Tuning a nanobody against a recombinase family protein

The nanobody in this run covered a helix and the edge of a neighboring strand on a recombinase family protein from Bacteroidota, a surface where hydrophobic side chains sit among glutamates and lysines. All structures and binding effects here were computed rather than measured, and may be mistaken.

Target sequence: MKIGYARVSTQDQNLELQIEALMKFGCEEIFKEKKSAVKERPELEKMLMHLRSGDVVVVWKLDRLGRSLKHLIDLVTGFREKNVEFVSLNDSIDTTTIQGRLSF

Starting nanobody: QVKLEESGGGLVQAGGSLRLSCAASERLPSSSSVAWFRQAPGAEREFVAVIGWSSSFTYYADSVKGRFTISRDNAKVTVYLQMNNLKREDTAVYFCAVLTGDRISTNPSAYDYWGQGTQVTVSS

A model of the two together, with the target as the first chain:
């Protein structure tokens, strides 16, 4: 299943644009959050607990998901351990392809 | 426990219009989404449209885009589906559903509360 994650700090309009892009990509469920990347993100944690093998996590950009390169690497490594693929729409990252997997 | 009551269904000629209503028994959390689904005989429930309860976000299935409009009245705790230019393939039981988490979904399995459905029949 394609599962989207959308995050903004304060503005609802940016969140709606992310949600629309995620749905157009084919996400059937989208977890949404109004938190900065450096604060607790309970909806991200709920999404991570929802993941099953064969799921694809989709975000608008990497900075919606992680607060640093180290954090992003940790999350994506965790996806790989769970047999979960990852796509970032505006960073041209897609671990469902051989090229995307080689980039990691 | 949220109870949902649909109304406004009926028999209508092709090209006609109907307006469905979905009234909730109590206030909805602001993060909720409310969706319409439909089910034709022998088919699975199909996503029609979704609206955020406290946002301007709306999303439509391709099959109804441009013909159907979802809207809400927060004071009446009611969601509407305006259906214009109805076609025979729009014949189905229409259900409203509420998802009370910080989620939006086109998947019926994600929804917490469901109405009983209202029949829409489009004749030629």
């Amino acid at each position: 299943m394609k599962i989207g994650y959308a995050r903004v700090s304060t503005q609802d309009q940016n969140l709606e644009l992310q949600i629309e892009a995620l749905m157009k990509f084919g996400c059937e469920e989208i977890f949404k959050e109004k938190k900065s990347a450096v604060k607790e993100r309970p909806e991200l944690e709920k999404m991570l607990m929802h993941l099953r093998s064969g799921d694809v996590v989709v975000v608008w950009k990497l900075d919606r998901l992680g607060r640093s390169l180290k954090h992003l690497i940790d999350l994506v490594t965790g996806f790989r351990e769970k047999n979960v693929e990852f796509v970032s729409l505006n960073d041209s990252i897609d671990t469902t392809t051989i090229q995307g997997r080689l980039s990691f | 426990q949220v109870k949902l009551e649909e109304s406004g269904g009926g028999l209508v000629q092709a090209g006609g219009s109907l307006r469905l209503s979905c009234a909730a028994s109590e206030r909805l959390p602001s993060s909720s989404s409310v969706a319409w689904f439909r089910q034709a005989p022998g088919a699975e429930r199909e996503f029609v449209a979704v609206i955020g309860w406290s946002s301007s976000f709306t999303y439509y299935a391709d099959s109804v885009k441009g013909r159907f409009t979802i809207s809400r009245d927060n004071a009446k705790v009611t969601v509407y589906l305006q259906m214009n230019n109805l076609k025979r393939e729009d014949t189905a039981v229409y259900f409203c559903a509420v998802l009370t988490g910080d989620r939006i979904s086109t998947n019926p399995s994600a929804y917490d509360y469901w109405g009983q459905g209202t029949q829409v029949t489009v004749s030629s």

Numbering runs sequentially along each chain, not by an antibody scheme. At the start, the nanobody's third binding loop, CDR3, lay along the strand, with D102, I104 and T106 making backbone hydrogen bonds to target K32, I30 and E28. CDR2 covered the helix. Each design added swaps to the best nanobody so far, called the reference.

The first design, S56->L + F57->E, changed CDR2, where S56 hydrogen-bonded to target E16 and F57 rested on target E16 and I19. Its predicted interface was worse than the starting one. L56 made no lasting contact, while E57 met target L15 and formed salt bridges with K32 and K34. These apparently could not repay the lost hydrogen bonds and aromatic packing.

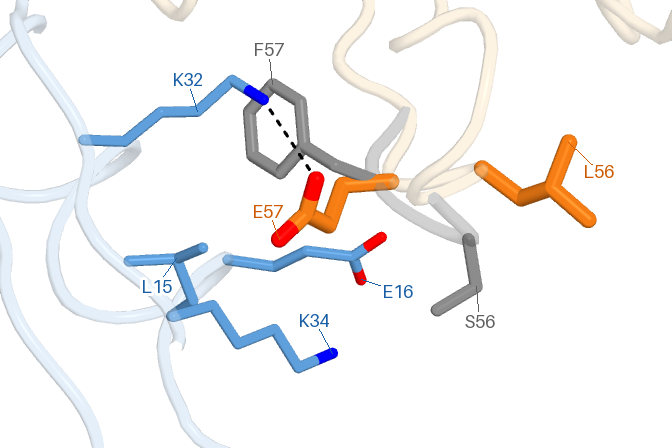
S56->L + F57->E near target L15, E16, K32 and K34, with the old binder laid onto the new pose, old side chains gray, new ones orange and target residues blue. Each close-up shows one of several predicted models, with close polar atoms joined by dashes; a bond that most other predictions lack is treated as absent in the text.

S31->N + N107->R altered a CDR1 serine whose backbone bonded to target K32 and a CDR3 asparagine that grazed target E28. According to the model, the pair increased binding, and this became the reference. N31 only brushed target K32, but R107 lay against target M1 and E28. A long, positive side chain plausibly suited that acidic patch, though neither swap was tested alone.

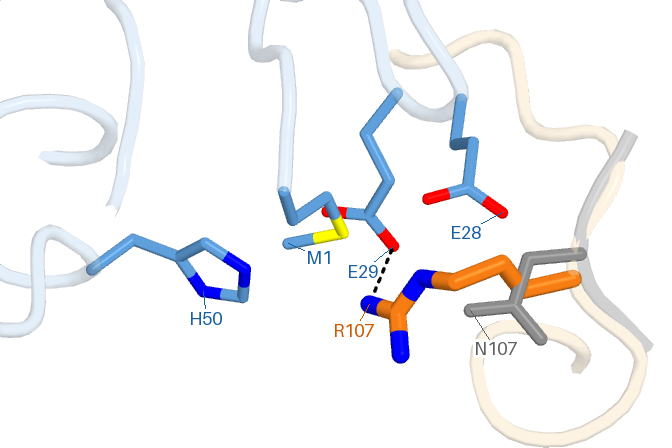
N107->R beside target M1, E28, E29 and H50.

In R103->L + S105->I, the old arginine had formed a salt bridge with target E29 and leaned on F31, while the serine had bonded to the backbone of target E28 and touched E29. Predicted affinity fell far below the reference. The model could not place this nanobody reliably, leaving no new contacts to interpret. Removing both polar side chains beside the glutamates may have been too much.

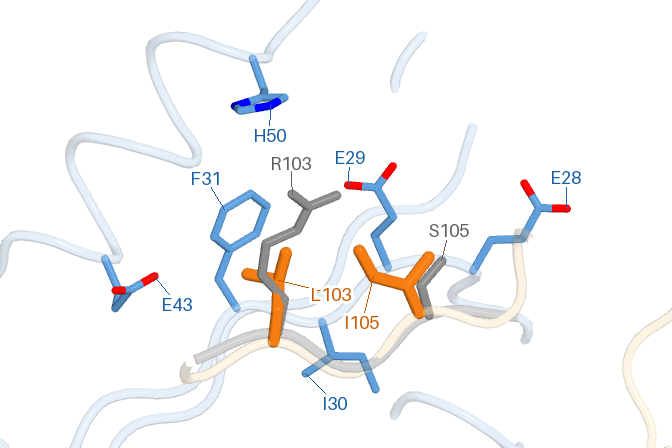
R103->L + S105->I with target E28, E29, I30, F31, E43 and H50.

G52->L + T100->V + T106->I replaced two residues without stable target contacts, plus the threonine whose backbone paired with target E28. The expected affinity exceeded that of the reference, so all three swaps were carried forward. I106 kept the backbone bond and added packing against target E28, L52 in CDR2 grazed target I19 and K32, and V100 stayed out of contact. Binder S105 gained a hydrogen bond to target E29, while S56 lost its bonds to target E16. Extra packing may explain the gain.

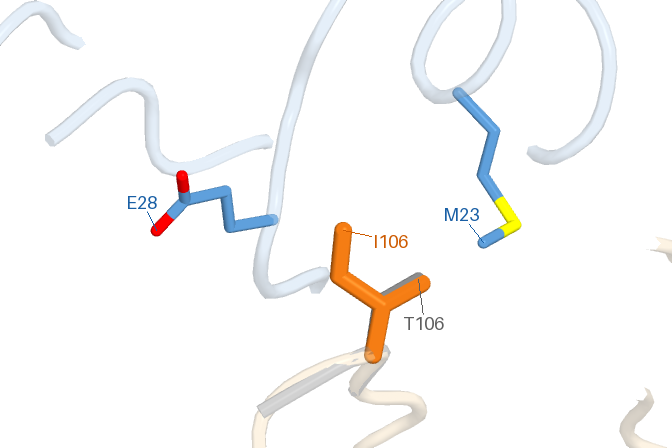
T106->I beside target M23 and E28.

Next came L52->H + Y59->L + I104->V. Besides the lightly engaged L52, this changed a tyrosine resting on target M23 and an isoleucine nestled against target I19 and I30. The prediction was for much looser binding. H52 hydrogen-bonded to target K32 and L59 still met M23, but V104 lost its packing on target I19 and I30, and binder F57 lost target E20 and M23. Thinner hydrophobic cover was a likely cause.

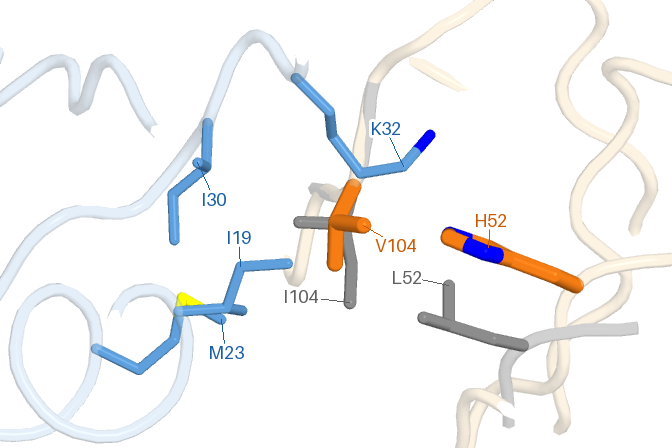
L52->H + I104->V among target I19, M23, I30 and K32.

R103->F + I104->K + R107->K changed the residues contacting target E29 and F31, I19 and I30, and M1, E28 and E29, respectively. This nanobody was predicted to engage the target far less tightly. Its pose shifted, with F103 taking over target I19, M23 and I30, K107 only skimming target M1, and D102 losing its backbone bond to target K32. A charge at the hydrophobic position 104 may have upset the loop's alignment.

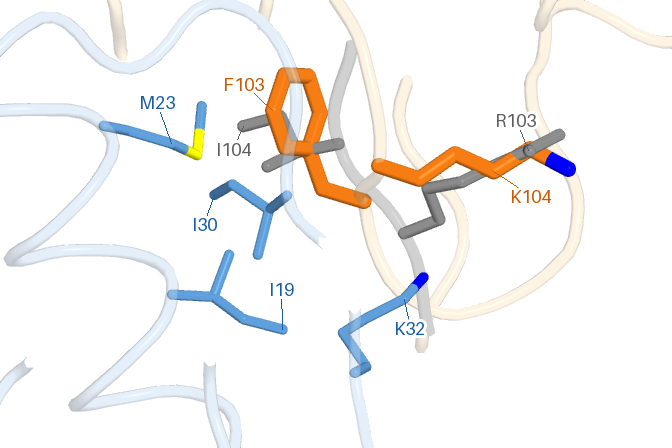
R103->F + I104->K near target I19, M23, I30 and K32, with the old binder laid onto the new pose.

P29->A + S33->A involved two CDR1 residues with no lasting hold on the target. The modelled interface was about as good as that of the reference, which stayed in place. Neither alanine made steady contact either, which probably explains the tie.

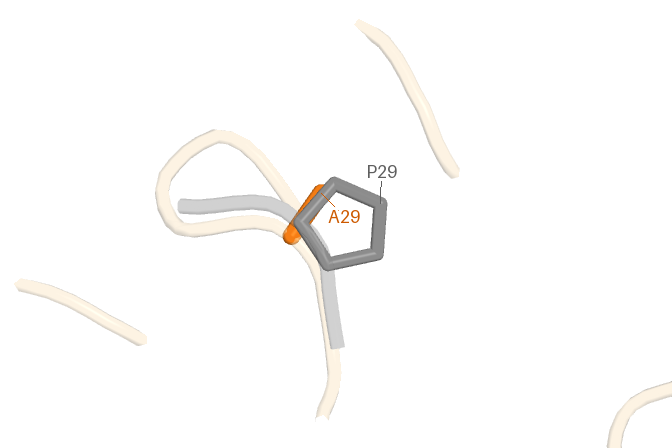
P29->A, with no target residue close enough to draw.

Y59->F + R103->G + R107->P replaced the tyrosine on target M23 and both arginines along the target's E28 to F31 stretch. In the model, binding decreased sharply. F59 still covered target M23, but G103 lost the salt bridge, P107 reached only target E28, and binder S105 lost its hydrogen bonds. Flexible glycine and rigid proline could each have disturbed a loop that binds through its backbone.

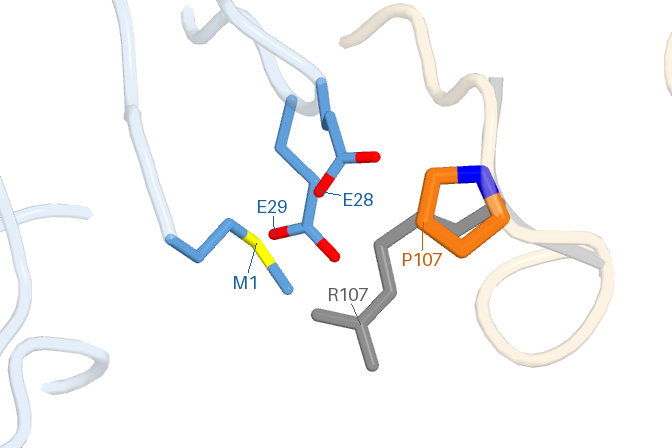
R107->P beside target M1, E28 and E29.

Before S55->E + R103->L + I106->V, the serine hydrogen-bonded to target E16, the arginine paired with target E29, and the isoleucine lay on target E28. Predicted affinity was roughly retained, and the reference stood. E55 formed a salt bridge with target K34, though near the like charge of D12. L103 lay against target E29 and F31, and V106 held target E28. The arginine's charge thus looked dispensable here, casting suspicion on S105->I in the earlier pairing.

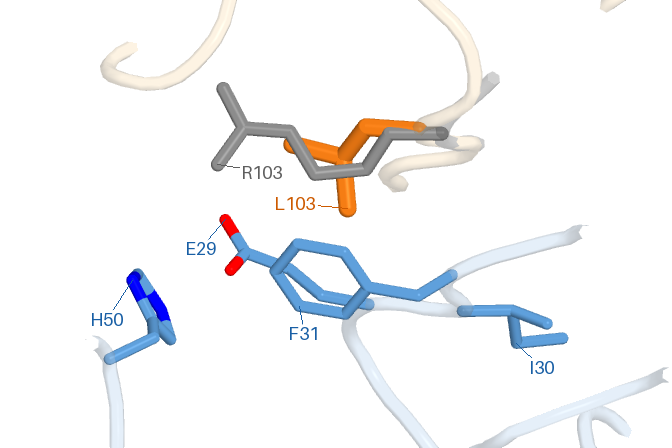
R103->L with target E29, I30, F31 and H50.

P29->A + S32->N again changed CDR1 residues lacking steady target contacts. The computed affinity about equalled that of the reference, and neither swap was kept. The new residues stayed off the target, and an added backbone hydrogen bond from binder N31 to target K32 brought no evident benefit.

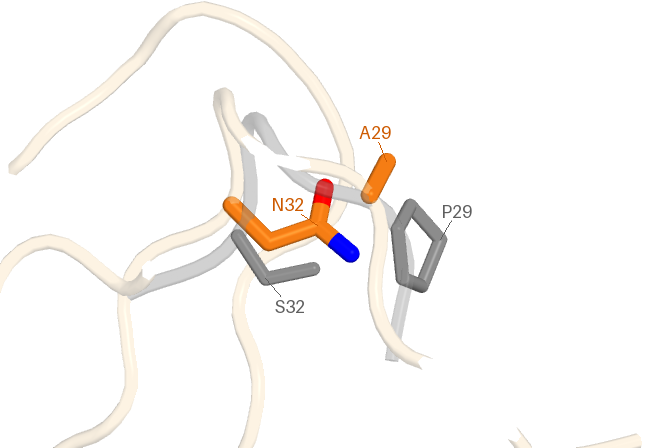
P29->A + S32->N, with no target residue within drawing range.

R103->K + I106->V + A110->G altered residues that bridged to target E29, rested on E28 and grazed E29, respectively. Predicted binding was practically indistinguishable from the reference, which remained. K103 preserved the salt bridge and V106 the backbone bond, although binder S105 and R107 lost contact with target E29. These conservative swaps apparently preserved enough of the interface.

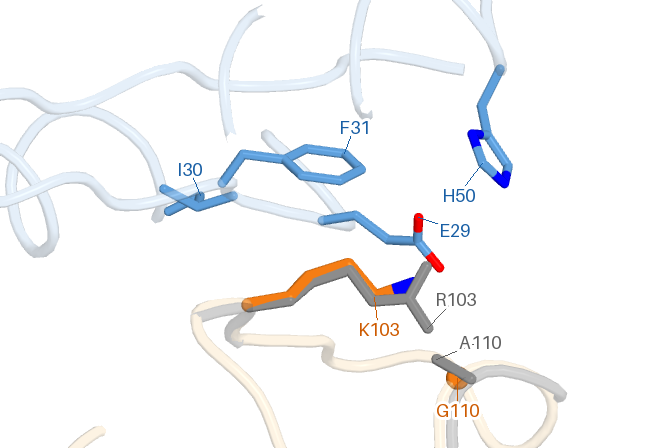
R103->K + A110->G near target E29, I30, F31 and H50.

In F57->L + D102->E + S105->R, the outgoing phenylalanine spanned target E16, I19, E20 and M23, the aspartate touched target K32 and E43, and the serine bonded to target E28 and E29. The nanobody was expected to hold on far less tightly. E102 and R105 made salt bridges to target K32 and E29, but L57 reached only target E16 and I19. New charge pairs seemingly could not replace the ring and the serine's hydrogen bonds.

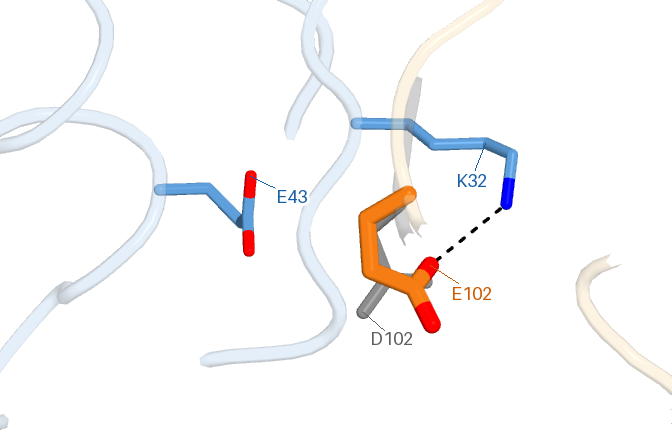
D102->E beside target K32 and E43.

N31->L + F57->V + Y59->H exchanged an asparagine brushing target K32 and both aromatic residues over the target helix. The predicted interface was far worse than that of the reference. L31 had no stable contact, H59 still met target M23, and V57 touched only target E16. Losing the broad cover of F57 was a likely contributor.

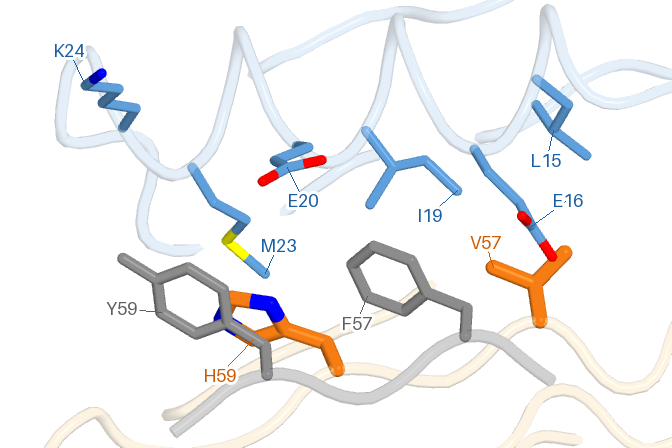
F57->V + Y59->H with target L15, E16, I19, E20, M23 and K24.

L52->Y + F57->H + D102->K changed the leucine skimming target I19 and K32, the phenylalanine across the helix, and the aspartate by target K32 and E43. According to the model, binding dropped steeply. Y52 settled on target I19 and K102 kept the backbone bond, but H57 engaged only target E16. Removing the like-charge pairing with target E43 did not rescue the design, perhaps because polar histidine suited the helix poorly.

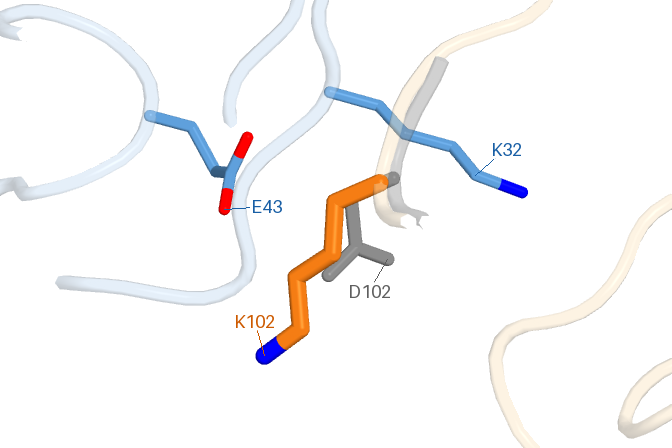
D102->K beside target K32 and E43.

L52->Y + Y59->F + R107->P replaced that same leucine, the tyrosine on target M23, and the arginine across target M1, E28 and E29. Computed affinity was greatly diminished. Y52 pressed against target I19 and K32 and F59 retained M23, but P107 kept only target E28, and binder I104 lost target I19. Proline was again a plausible culprit, though both designs containing it also carried Y59->F.

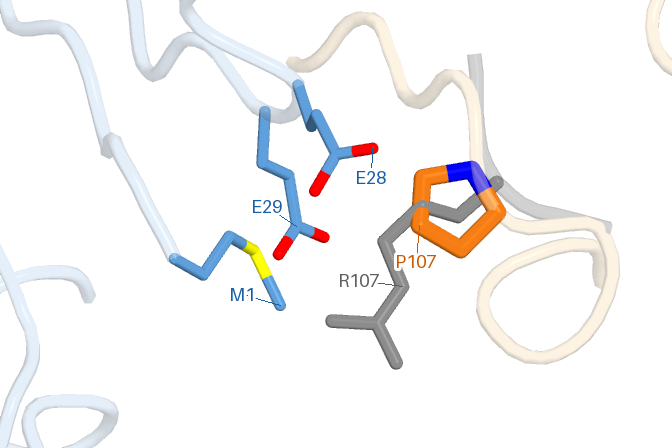
R107->P with target M1, E28 and E29.

S33->A + S109->A removed hydroxyls from CDR1 and CDR3 serines that had no regular target partner. The expected affinity roughly matched the reference, which was kept. Both alanines stayed clear of the target, and a regained hydrogen bond from binder S56 to target E16 seemed to matter little.

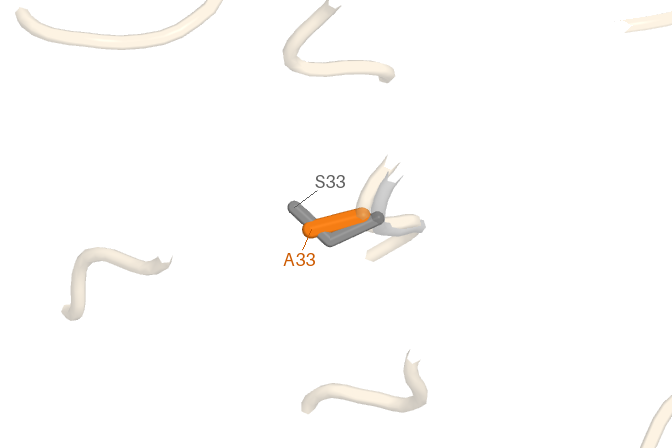
S33->A, with no target residue near enough to show.

S33->A + S56->D changed the same CDR1 serine and one in light contact with target E16. The model could hardly separate its binding from that of the reference, so nothing was carried forward. D56 also just grazed target E16, perhaps too lightly for the like charges to cost much.

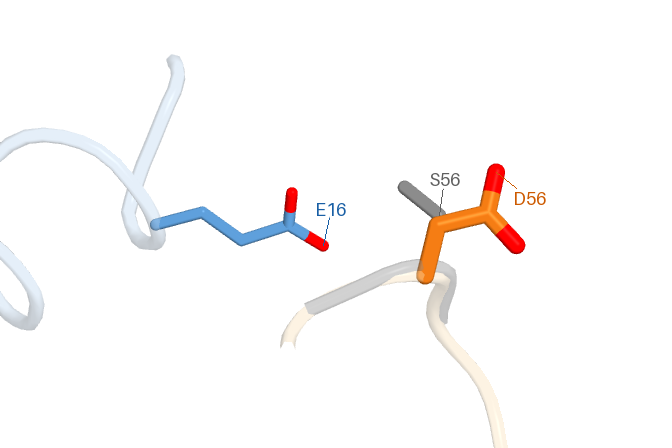
S56->D beside target E16.

N31->D + V100->T + R107->N altered the asparagine near target K32, a valine out of contact, and the arginine on target M1, E28 and E29. This nanobody was predicted to bind less tightly than the reference. Contacts at 31 and 100 were unchanged, but N107 merely brushed target M1 and E28, and binder S105 lost its bond to target E29. That suggested a benefit from arginine's reach and charge.

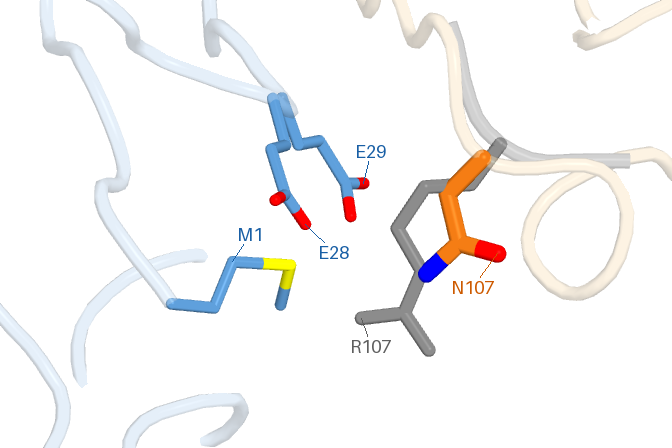
R107->N beside target M1, E28 and E29.

G101->A + I104->Y enlarged a glycine grazing target K32 and the isoleucine seated on target I19 and I30. Its modelled affinity trailed the reference by a wide margin. Both new residues kept the old contacts, although binder F57 lost target M23. The contacts hardly explain so large a drop, but crowding is possible.

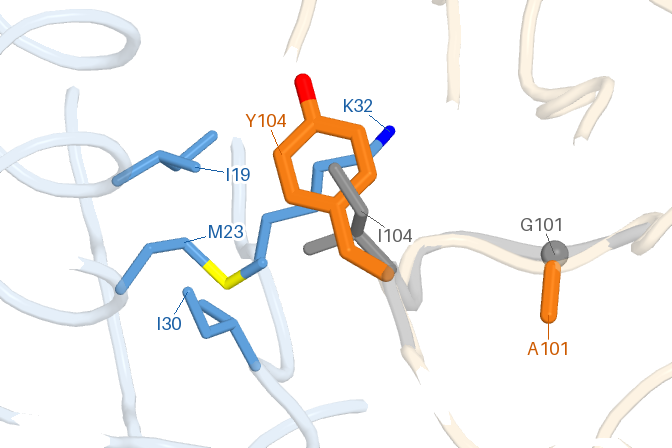
G101->A + I104->Y among target I19, M23, I30 and K32.

The best design overall was therefore the fourth, carrying S31->N + G52->L + T100->V + T106->I + N107->R. It was predicted to bind far better than the start, with moderate confidence in its modelled interface.

Final nanobody: QVKLEESGGGLVQAGGSLRLSCAASERLPSNSSVAWFRQAPGAEREFVAVILWSSSFTYYADSVKGRFTISRDNAKVTVYLQMNNLKREDTAVYFCAVLVGDRISIRPSAYDYWGQGTQVTVSS

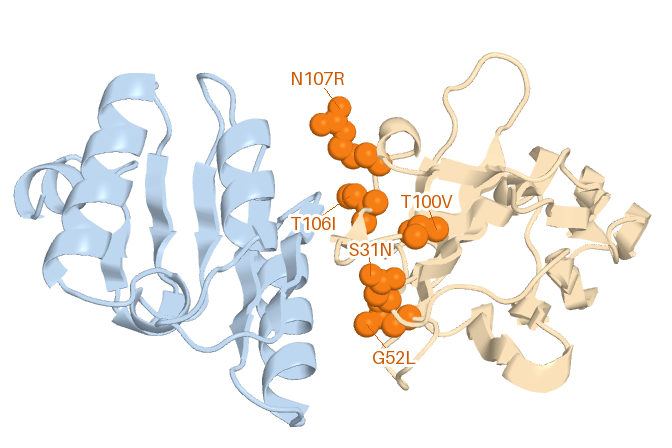
The final complex, with the target pale blue, the binder pale orange and side chains that differ from the start as orange spheres.

For this target, the predictions favored a CDR3 whose backbone at 102, 104 and 106 paired with target K32, I30 and E28. Along it, they preferred isoleucine at 104 against target I19 and I30, a small hydrogen-bonding serine at 105, and arginine at 107 over target M1, E28 and E29. Position 103 accepted arginine, lysine or leucine, all able to lie against target F31, and 106 accepted isoleucine or valine. Over the helix, the preference was for phenylalanine at 57, with tyrosine at 59 on target M23.

Because swaps always came in groups, the warnings are inferences. Every design that replaced binder F57, Y59, D102, I104, S105 or R107 had weaker predicted binding, and swaps confined to residues away from the target changed little. Above all, the predictions argued against trading hydrophobic cover for salt bridges, and against putting glycine at 103 or proline at 107 in the stretch that follows the target's strand.